The target was an Asp23/Gls24 family envelope stress response protein from Dialister.

Target sequence: METVSQENDLGKVRLTDRVIAITARAAALTVPGIAGMGETFLQSLSSVMSDKDTDGVHVGFKDGAVEVDLYVCVRHGMRIPAVALKLQETVKEALSDSLGIRVSAVNVNVSQVIFDKDKAK

Starting minibinder sequence: SDEDYRWFRAYFDEKGNPILTIGHIKEGNYLIVYRNGEEIEKIKVKSEEELEEKREEIAEKYLSQ

This is the structural model for those sequences.
């Protein structure tokens, strides 16, 4: 488990990759055009790491900043680049504003496109 | 036709401002470079191995500005 130390109140609170992933996932699901989360590579290798609150999110740390990998399902008919750009902006803002962390990258992987008759996971 | 986008990489500066996003289209193997929500380059890549090298080259070019 990797953490980013945050000196907010007493300098004792550490942000875990789980807290970051939960926040990122919640923000991602608010973006118009996102039908749901997809599987990360780690989830495909280990079902033990599956957690519906962090599904489709991987968090990495580099040079004191956070990099977030998102795996999403996009609704059919959406302009995928526009959805991805909004998704990246929304997630970066949520992490910065809510958790006070520095985000260096937000990566979006399009896992599948969902039609109206299909259900996202 | 809709293009088959596989992924997008967004980069932010240390103040949290967006610098650049690079998208990958599987059909034809293109990298699309976005700045301020606008496409500024479209680059055809010949192989999956060259894809990562070209992406890094593009990122270094624009992040050093």
């Amino acid at each position: 488990m990797e953490t980013v130390s945050q000196e907010n109140d007493l300098g004792k609170v550490r942000l875990t990759d789980r807290v970051i992933a939960i926040t990122a996932r919640a923000a991602a699901l608010t973006v118009p055009g996102i039908a749901g989360m997809g599987e990360t590579f780690l989830q495909s290798l280990s079902s033990v790491m599956s957690d519906k609150d962090t599904d489709g999110v991987h968090v990495g740390f580099k040079d004191g900043a956070v990099e977030v990998d998102l795996y999403v399902c996009v609704r059919h008919g959406m302009r995928i680049p526009a959805v991805a750009l909004k998704l990246q902006e929304t997630v970066k803002e949520a992490l910065s504003d809510s958790l006070g962390i520095r985000v260096s990258a937000v990566n979006v992987n399009v896992s599948q496109v969902i039609f109206d008759k299909d259900k996202a996971k | 036709s809709d293009e088959d986008y596989r992924w997008f990489r967004a980069y932010f500066d240390e103040k949290g401002n967006p610098i650049l996003t690079i998208g990958h289209i599987k059909e034809g193997n293109y990298l699309i470079v976005y700045r301020n929500g606008e496409e500024i380059e479209k680059i055809k890549v010949k192989s999956e191995e060259e894809l990562e090298e070209k992406r890094e080259e593009i990122a270094e070019k624009y992040l050093s500005q």

All structures and effects on binding described here came from computational prediction, and none was measured in a laboratory.

## Variant 1: the first strand

The model suggested that the binder replacements R6Y, R9E and A10L left affinity far lower than before. Binder R6 and A10 had formed backbone hydrogen bonds with target V110 and V106, pairing strand with strand, but the variant had no reliable placement. Leucine may have crowded target Q88, against which A10 had rested, and R9E reversed a charge beside target N107. The starting design remained the incumbent.

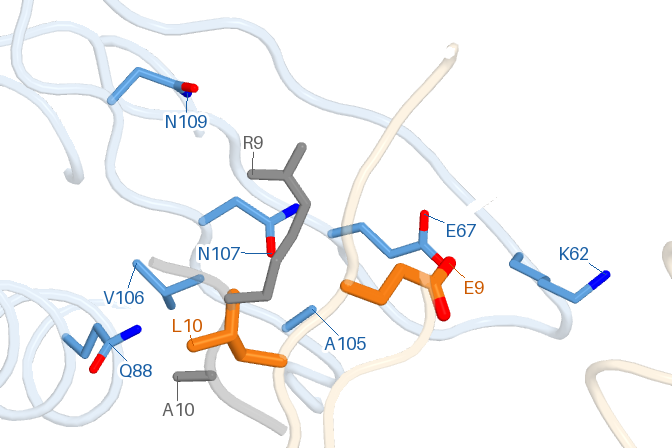
A10L and R9E near target E67, Q88, V106 and N107, with old side chains gray, new ones orange and target residues blue. Throughout, dashed lines are the polar contacts of just the one model drawn; the text goes by what most predictions agree on, which may be fewer bonds.

## Variant 2: two strands

F8Q, A10I, F12V and T21I gave a variant predicted to bind far worse, and its position on the target was uncertain. Binder F8 had lain against target I80, P81 and A84, F12 against target K92 and S104 to V106, and T21 had hydrogen-bonded to target Q88. Removing both rings plausibly sacrificed much of the nonpolar contact.

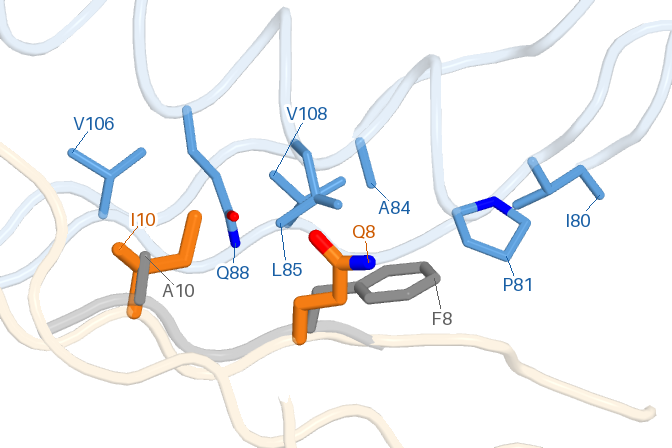
F8Q and A10I, overlaid on the earlier pose, near target I80, P81, A84 and Q88.

## Variant 3: position 5

For Y5W, the direction of predicted binding was sharply upward. Like the tyrosine before it, this loop tryptophan rested on target I80 and P81. Since the partners were unchanged, the larger ring probably covered the same nonpolar patch more fully. This variant became the incumbent.

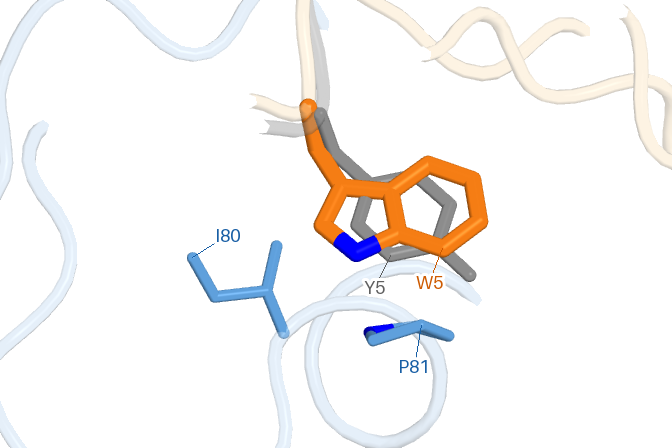
Y5W beside target I80 and P81.

## Variant 4: positions 18, 23 and 27

The P18R, G23A and E27G variant was expected to bind more strongly than the incumbent. Binder P18 had made no lasting contact, whereas arginine formed a salt bridge with target E89 and hydrogen bonds with target Q88 and the L85 backbone. Elsewhere, binder R9 gained a salt bridge with target D69, F12 traded packing against target S104 and A105 for Q88, and T21 eased away from target L85.

Binder positions 23 and 27 stayed out of steady contact, making arginine the likeliest contributor, although it was not tested alone. All three replacements were carried forward.

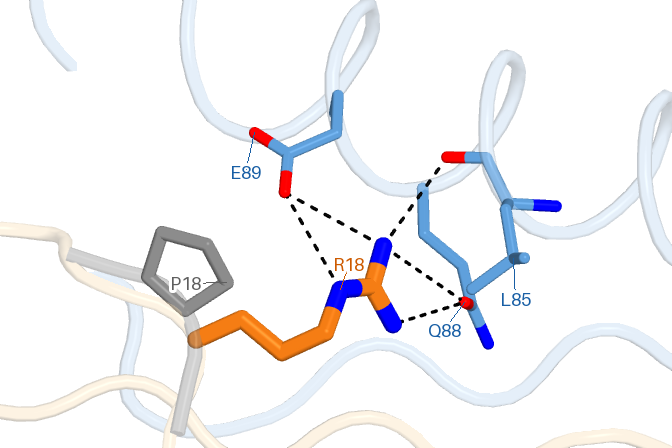
P18R beside target L85, Q88 and E89.

## Variant 5: position 28

With G28P, predicted binding weakened. Neither residue held a contact with the target, and the only interface change, renewed packing of binder F12 against target S104, did not explain the decline. Proline may have strained a loop suited to flexible glycine, which was retained.

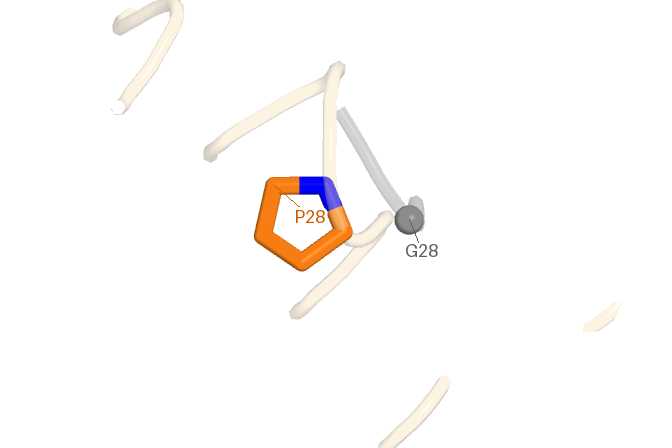
G28P, with no target residue near enough to be drawn.

## Variant 6: three rings and a charge

The model put affinity far lower after W5Y, F8Q, F12A and R18K, and found no dependable binding arrangement. W5Y undid an established gain at target I80 and P81, while F8Q and F12A removed the rings that had met the target helix. Lysine kept the charge of binder R18 but offered fewer ways to donate hydrogen bonds.

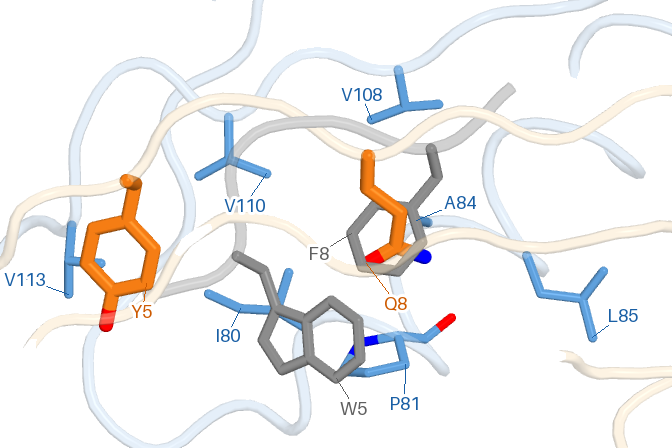
F8Q and W5Y near target I80, P81, A84 and V108.

## Variant 7: tryptophans and charged loop residues

The verdict on W5V, W7T, E14Y and R18I was much poorer predicted binding. In the incumbent, W5 had covered target I80 and P81, W7 had leaned on target N109, and E14 on target R102. The new contacts could not be established, but valine and threonine offered much less surface than tryptophan, and isoleucine could not form a salt bridge with target E89.

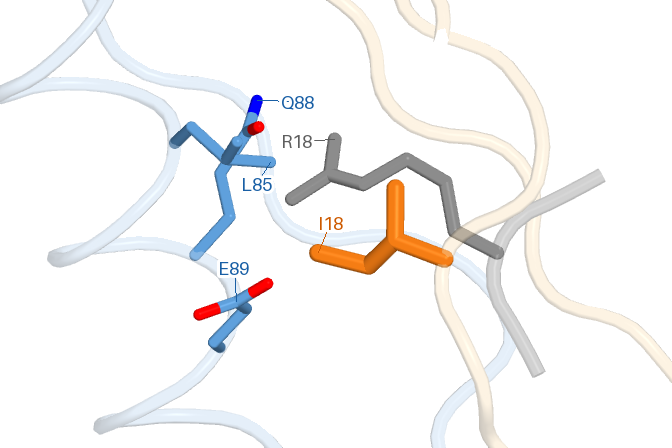
R18I near target L85, Q88 and E89.

## Variant 8: positions 9, 11, 12 and 18

For R9A, Y11Q, F12Y and R18A, the computed direction was steeply downward. Binder A9 lost the arginine's salt bridges to target E67 and D69, and A18 lost the links to target L85, Q88 and E89. By contrast, binder Y12 kept its backbone bond to target S104 and its packing against K92 and V106, while position 11 only grazed the target before and after. The missing arginines therefore seemed the likeliest cause.

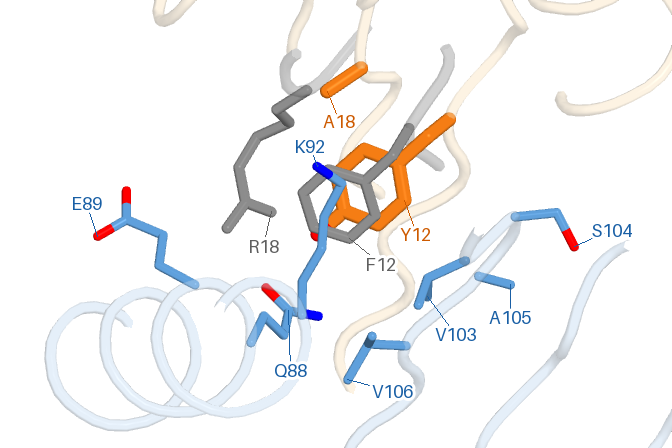
F12Y and R18A near target Q88, E89, K92, S104 and V106.

## Variant 9: positions 3, 19, 34 and 50

The variant carrying E3Y, I19V, Y34W and E50D was expected to bind more strongly than the incumbent. None of these positions touched the target steadily in either design. Binder F12 regained packing against target S104, and binder R9 lost its salt bridge with target D69, so the contacts gave no clear explanation. All four replacements passed into the new incumbent.

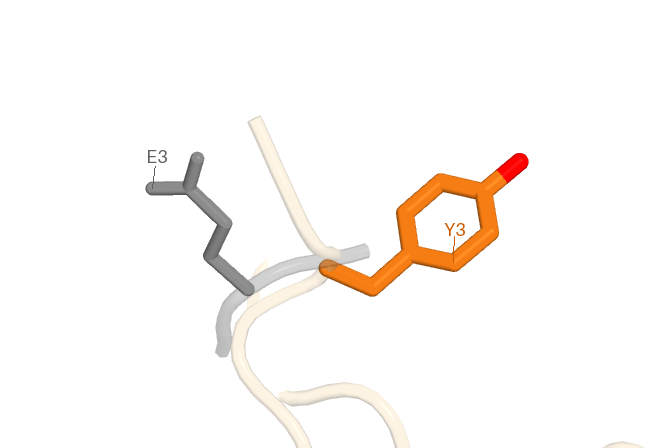
E3Y, with no target residue close enough to appear.

## Variant 10: positions 8, 10 and 24

With F8L, A10V and H24F, modelled binding weakened greatly, and no trustworthy complex emerged. Binder H24 had made no steady contact, which pointed toward the other two replacements. Leucine may have fitted target I80, P81 and A84 less well than a flat ring, and branched valine may have been too bulky beside target Q88.

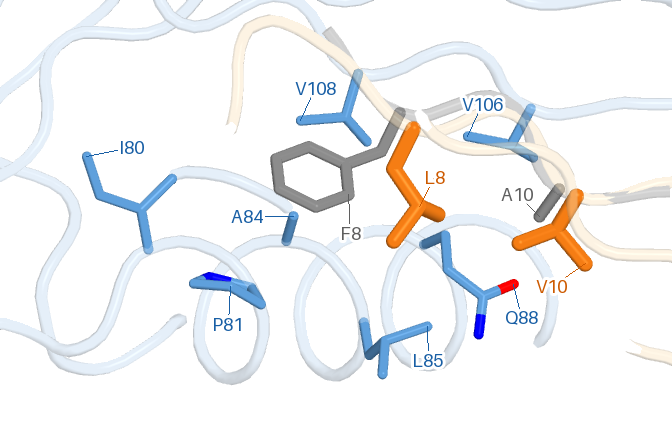
F8L and A10V near target I80, P81, A84, Q88 and V106.

## Variant 11: positions 5, 10, 11 and 18

The model suggested that W5R, A10V, Y11S and R18Y left affinity far below the incumbent's, with the binding geometry unresolved. Binder Y11 had only brushed target S104, so the other changes probably mattered more. They put a charge where tryptophan had covered target I80 and P81, enlarged the side chain facing target Q88, and removed the charged partner of target E89.

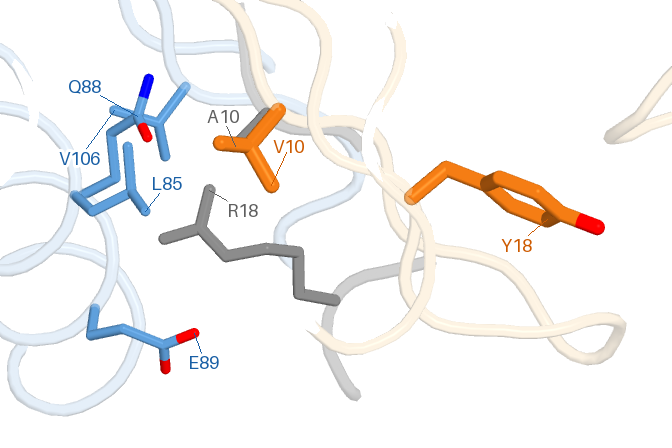
A10V and R18Y, overlaid on the earlier pose, near target L85, Q88, E89 and V106.

## Variant 12: positions 6, 8 and 12

R6V, F8L and F12D made a variant predicted to bind far worse, without a settled docking position. Binder R6 had bonded to target V110 through its backbone, which valine could in principle also do. The lost rings were a likelier cause: aspartate could hardly reproduce the packing of binder F12 against target Q88, K92, S104 and V106, even with the lysine's opposite charge nearby.

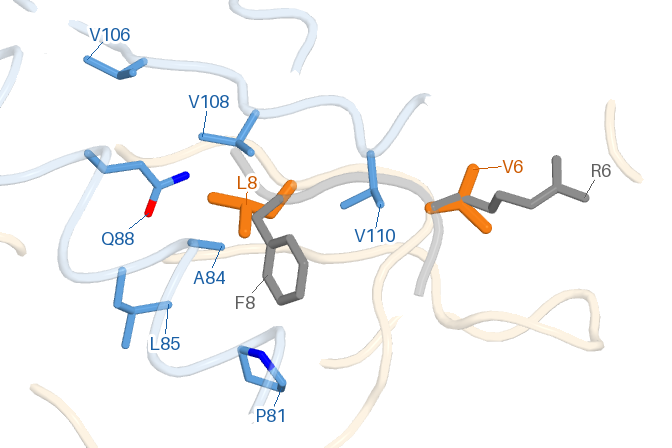
F8L and R6V, overlaid on the earlier pose, near target P81, A84, V108 and V110.

## Variant 13: positions 2, 10, 12 and 52

For D2S, A10I, F12Y and E52I, predicted binding moved sharply downward, and the interface was undefined. Binder D2 had only skimmed target M78 and R79, and binder E52 had no steady partner. Because Y12 had been compatible with strand pairing in variant 8, suspicion fell mainly on the bulk of isoleucine beside target Q88.

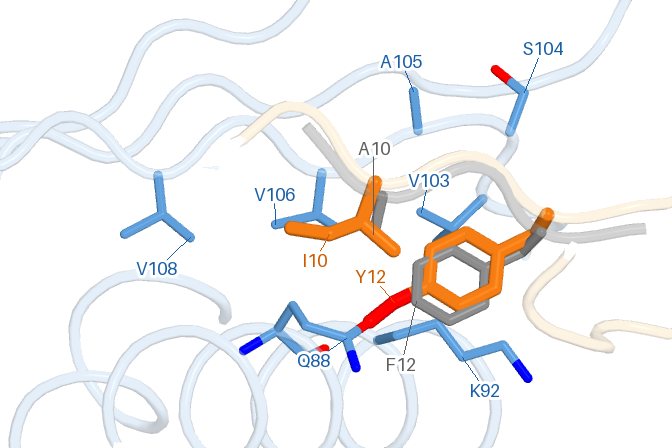
F12Y and A10I near target Q88, K92, S104 and V106.

## Variant 14: positions 9, 12, 16 and 18

The R9K, F12W, G16W and R18L variant was expected to bind much more weakly than the incumbent, and could not be placed with confidence. Binder R9 had engaged target E67 and N107, and the backbone of binder G16 had hydrogen-bonded to target K92. Two tryptophans may have crowded that lysine, while leucine could not supply the polar side-chain bonds of binder R18.

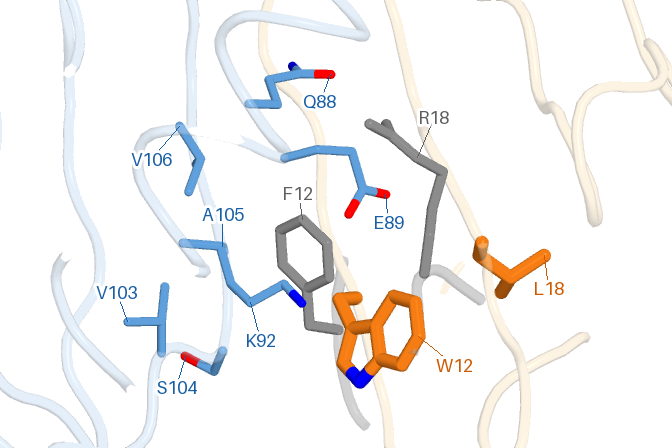
F12W and R18L, overlaid on the earlier pose, near target Q88, E89, K92 and V106.

## Variant 15: positions 8, 9, 16 and 21

With F8Y, R9K, G16S and T21K, computed binding fell steeply, leaving no credible contacts to inspect. Tyrosine added a hydroxyl to a ring that had faced nonpolar target residues, and serine may have altered the binder loop beside target K92. T21K also put a long, charged side chain where threonine had lightly touched target L85 and Q88. These effects could not be separated.

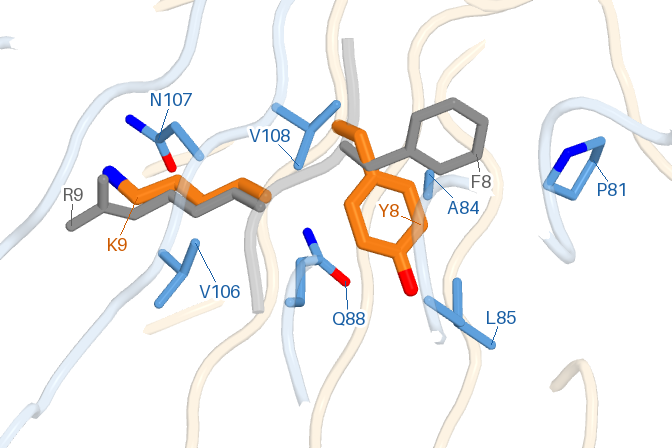
F8Y and R9K, overlaid on the earlier pose, near target P81, A84, Q88 and N107.

## Variant 16: positions 8, 12 and 16

The model indicated far lower affinity after F8Y, F12T and G16S, again without a well-defined complex. Binder R9 and T21 were intact here, so keeping them was not enough. Beyond the possible costs of F8Y and G16S, threonine was probably too small to fill the ring's place between target K92 and V106.

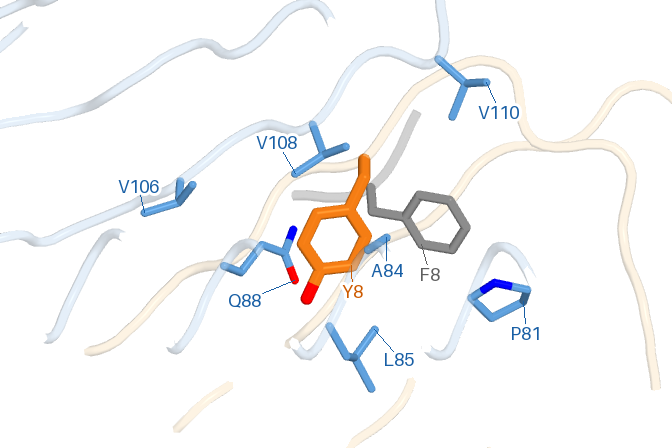
F8Y, overlaid on the earlier pose, near target P81, A84, Q88 and V108.

## Variant 17: positions 8, 10, 12 and 14

The verdict on F8L, A10L, F12V and E14P was far worse predicted binding, with no reliable orientation. The first three replacements reshaped the face of the binder strand that had met the target helix, probably spoiling its fit. Proline also removed the charge with which binder E14 had formed a salt bridge to target R102. The incumbent stood.

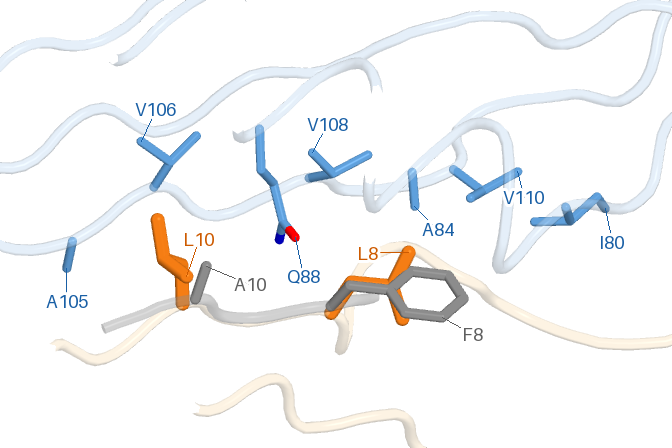
F8L and A10L near target I80, A84, Q88, V106 and V108.

## What the predictions favored

The best design was variant 9, predicted to bind far better than the start through a confidently modelled interface. It carried E3Y, Y5W, P18R, I19V, G23A, E27G, Y34W and E50D.

Final sequence: SDYDWRWFRAYFDEKGNRVLTIAHIKGGNYLIVWRNGEEIEKIKVKSEEDLEEKREEIAEKYLSQ

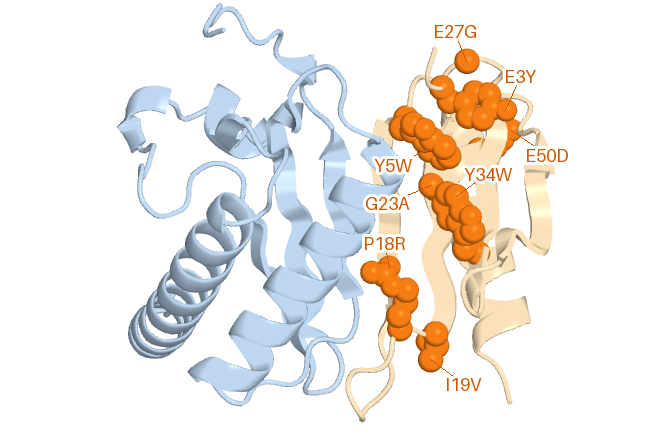
The whole final complex, with the target pale blue, the binder pale orange and side chains that differ from the start as orange spheres.

The predictions favored a binder strand paired with the target's own, the backbones of binder R6, F8, A10 and F12 bonding to target V110, V108, V106 and S104 respectively. The preferred side chains ran large, small, large: binder F8 against target I80, P81 and A84, binder A10 against target Q88, and binder F12 between target K92 and V106. Tryptophan at binder position 5, over target I80 and P81, was the only gain traced to a single replacement, and binder W7 added packing against target N109.

Around this core, the model favored complementary charges: binder R9 with target E67, binder E14 with target R102, and binder R18 with target E89. That last arginine also hydrogen-bonded to target L85 and Q88, while binder G16 offered its backbone to target K92.

The changes to avoid were enlarging binder A10, replacing F8 or F12 even with similar residues, and giving up W5, G16 or the arginines at 9 and 18. Each accompanied large predicted losses, although always among other replacements, so individual blame remained an inference. Positions outside the interface also mattered, since proline at binder position 28 was enough to weaken predicted binding.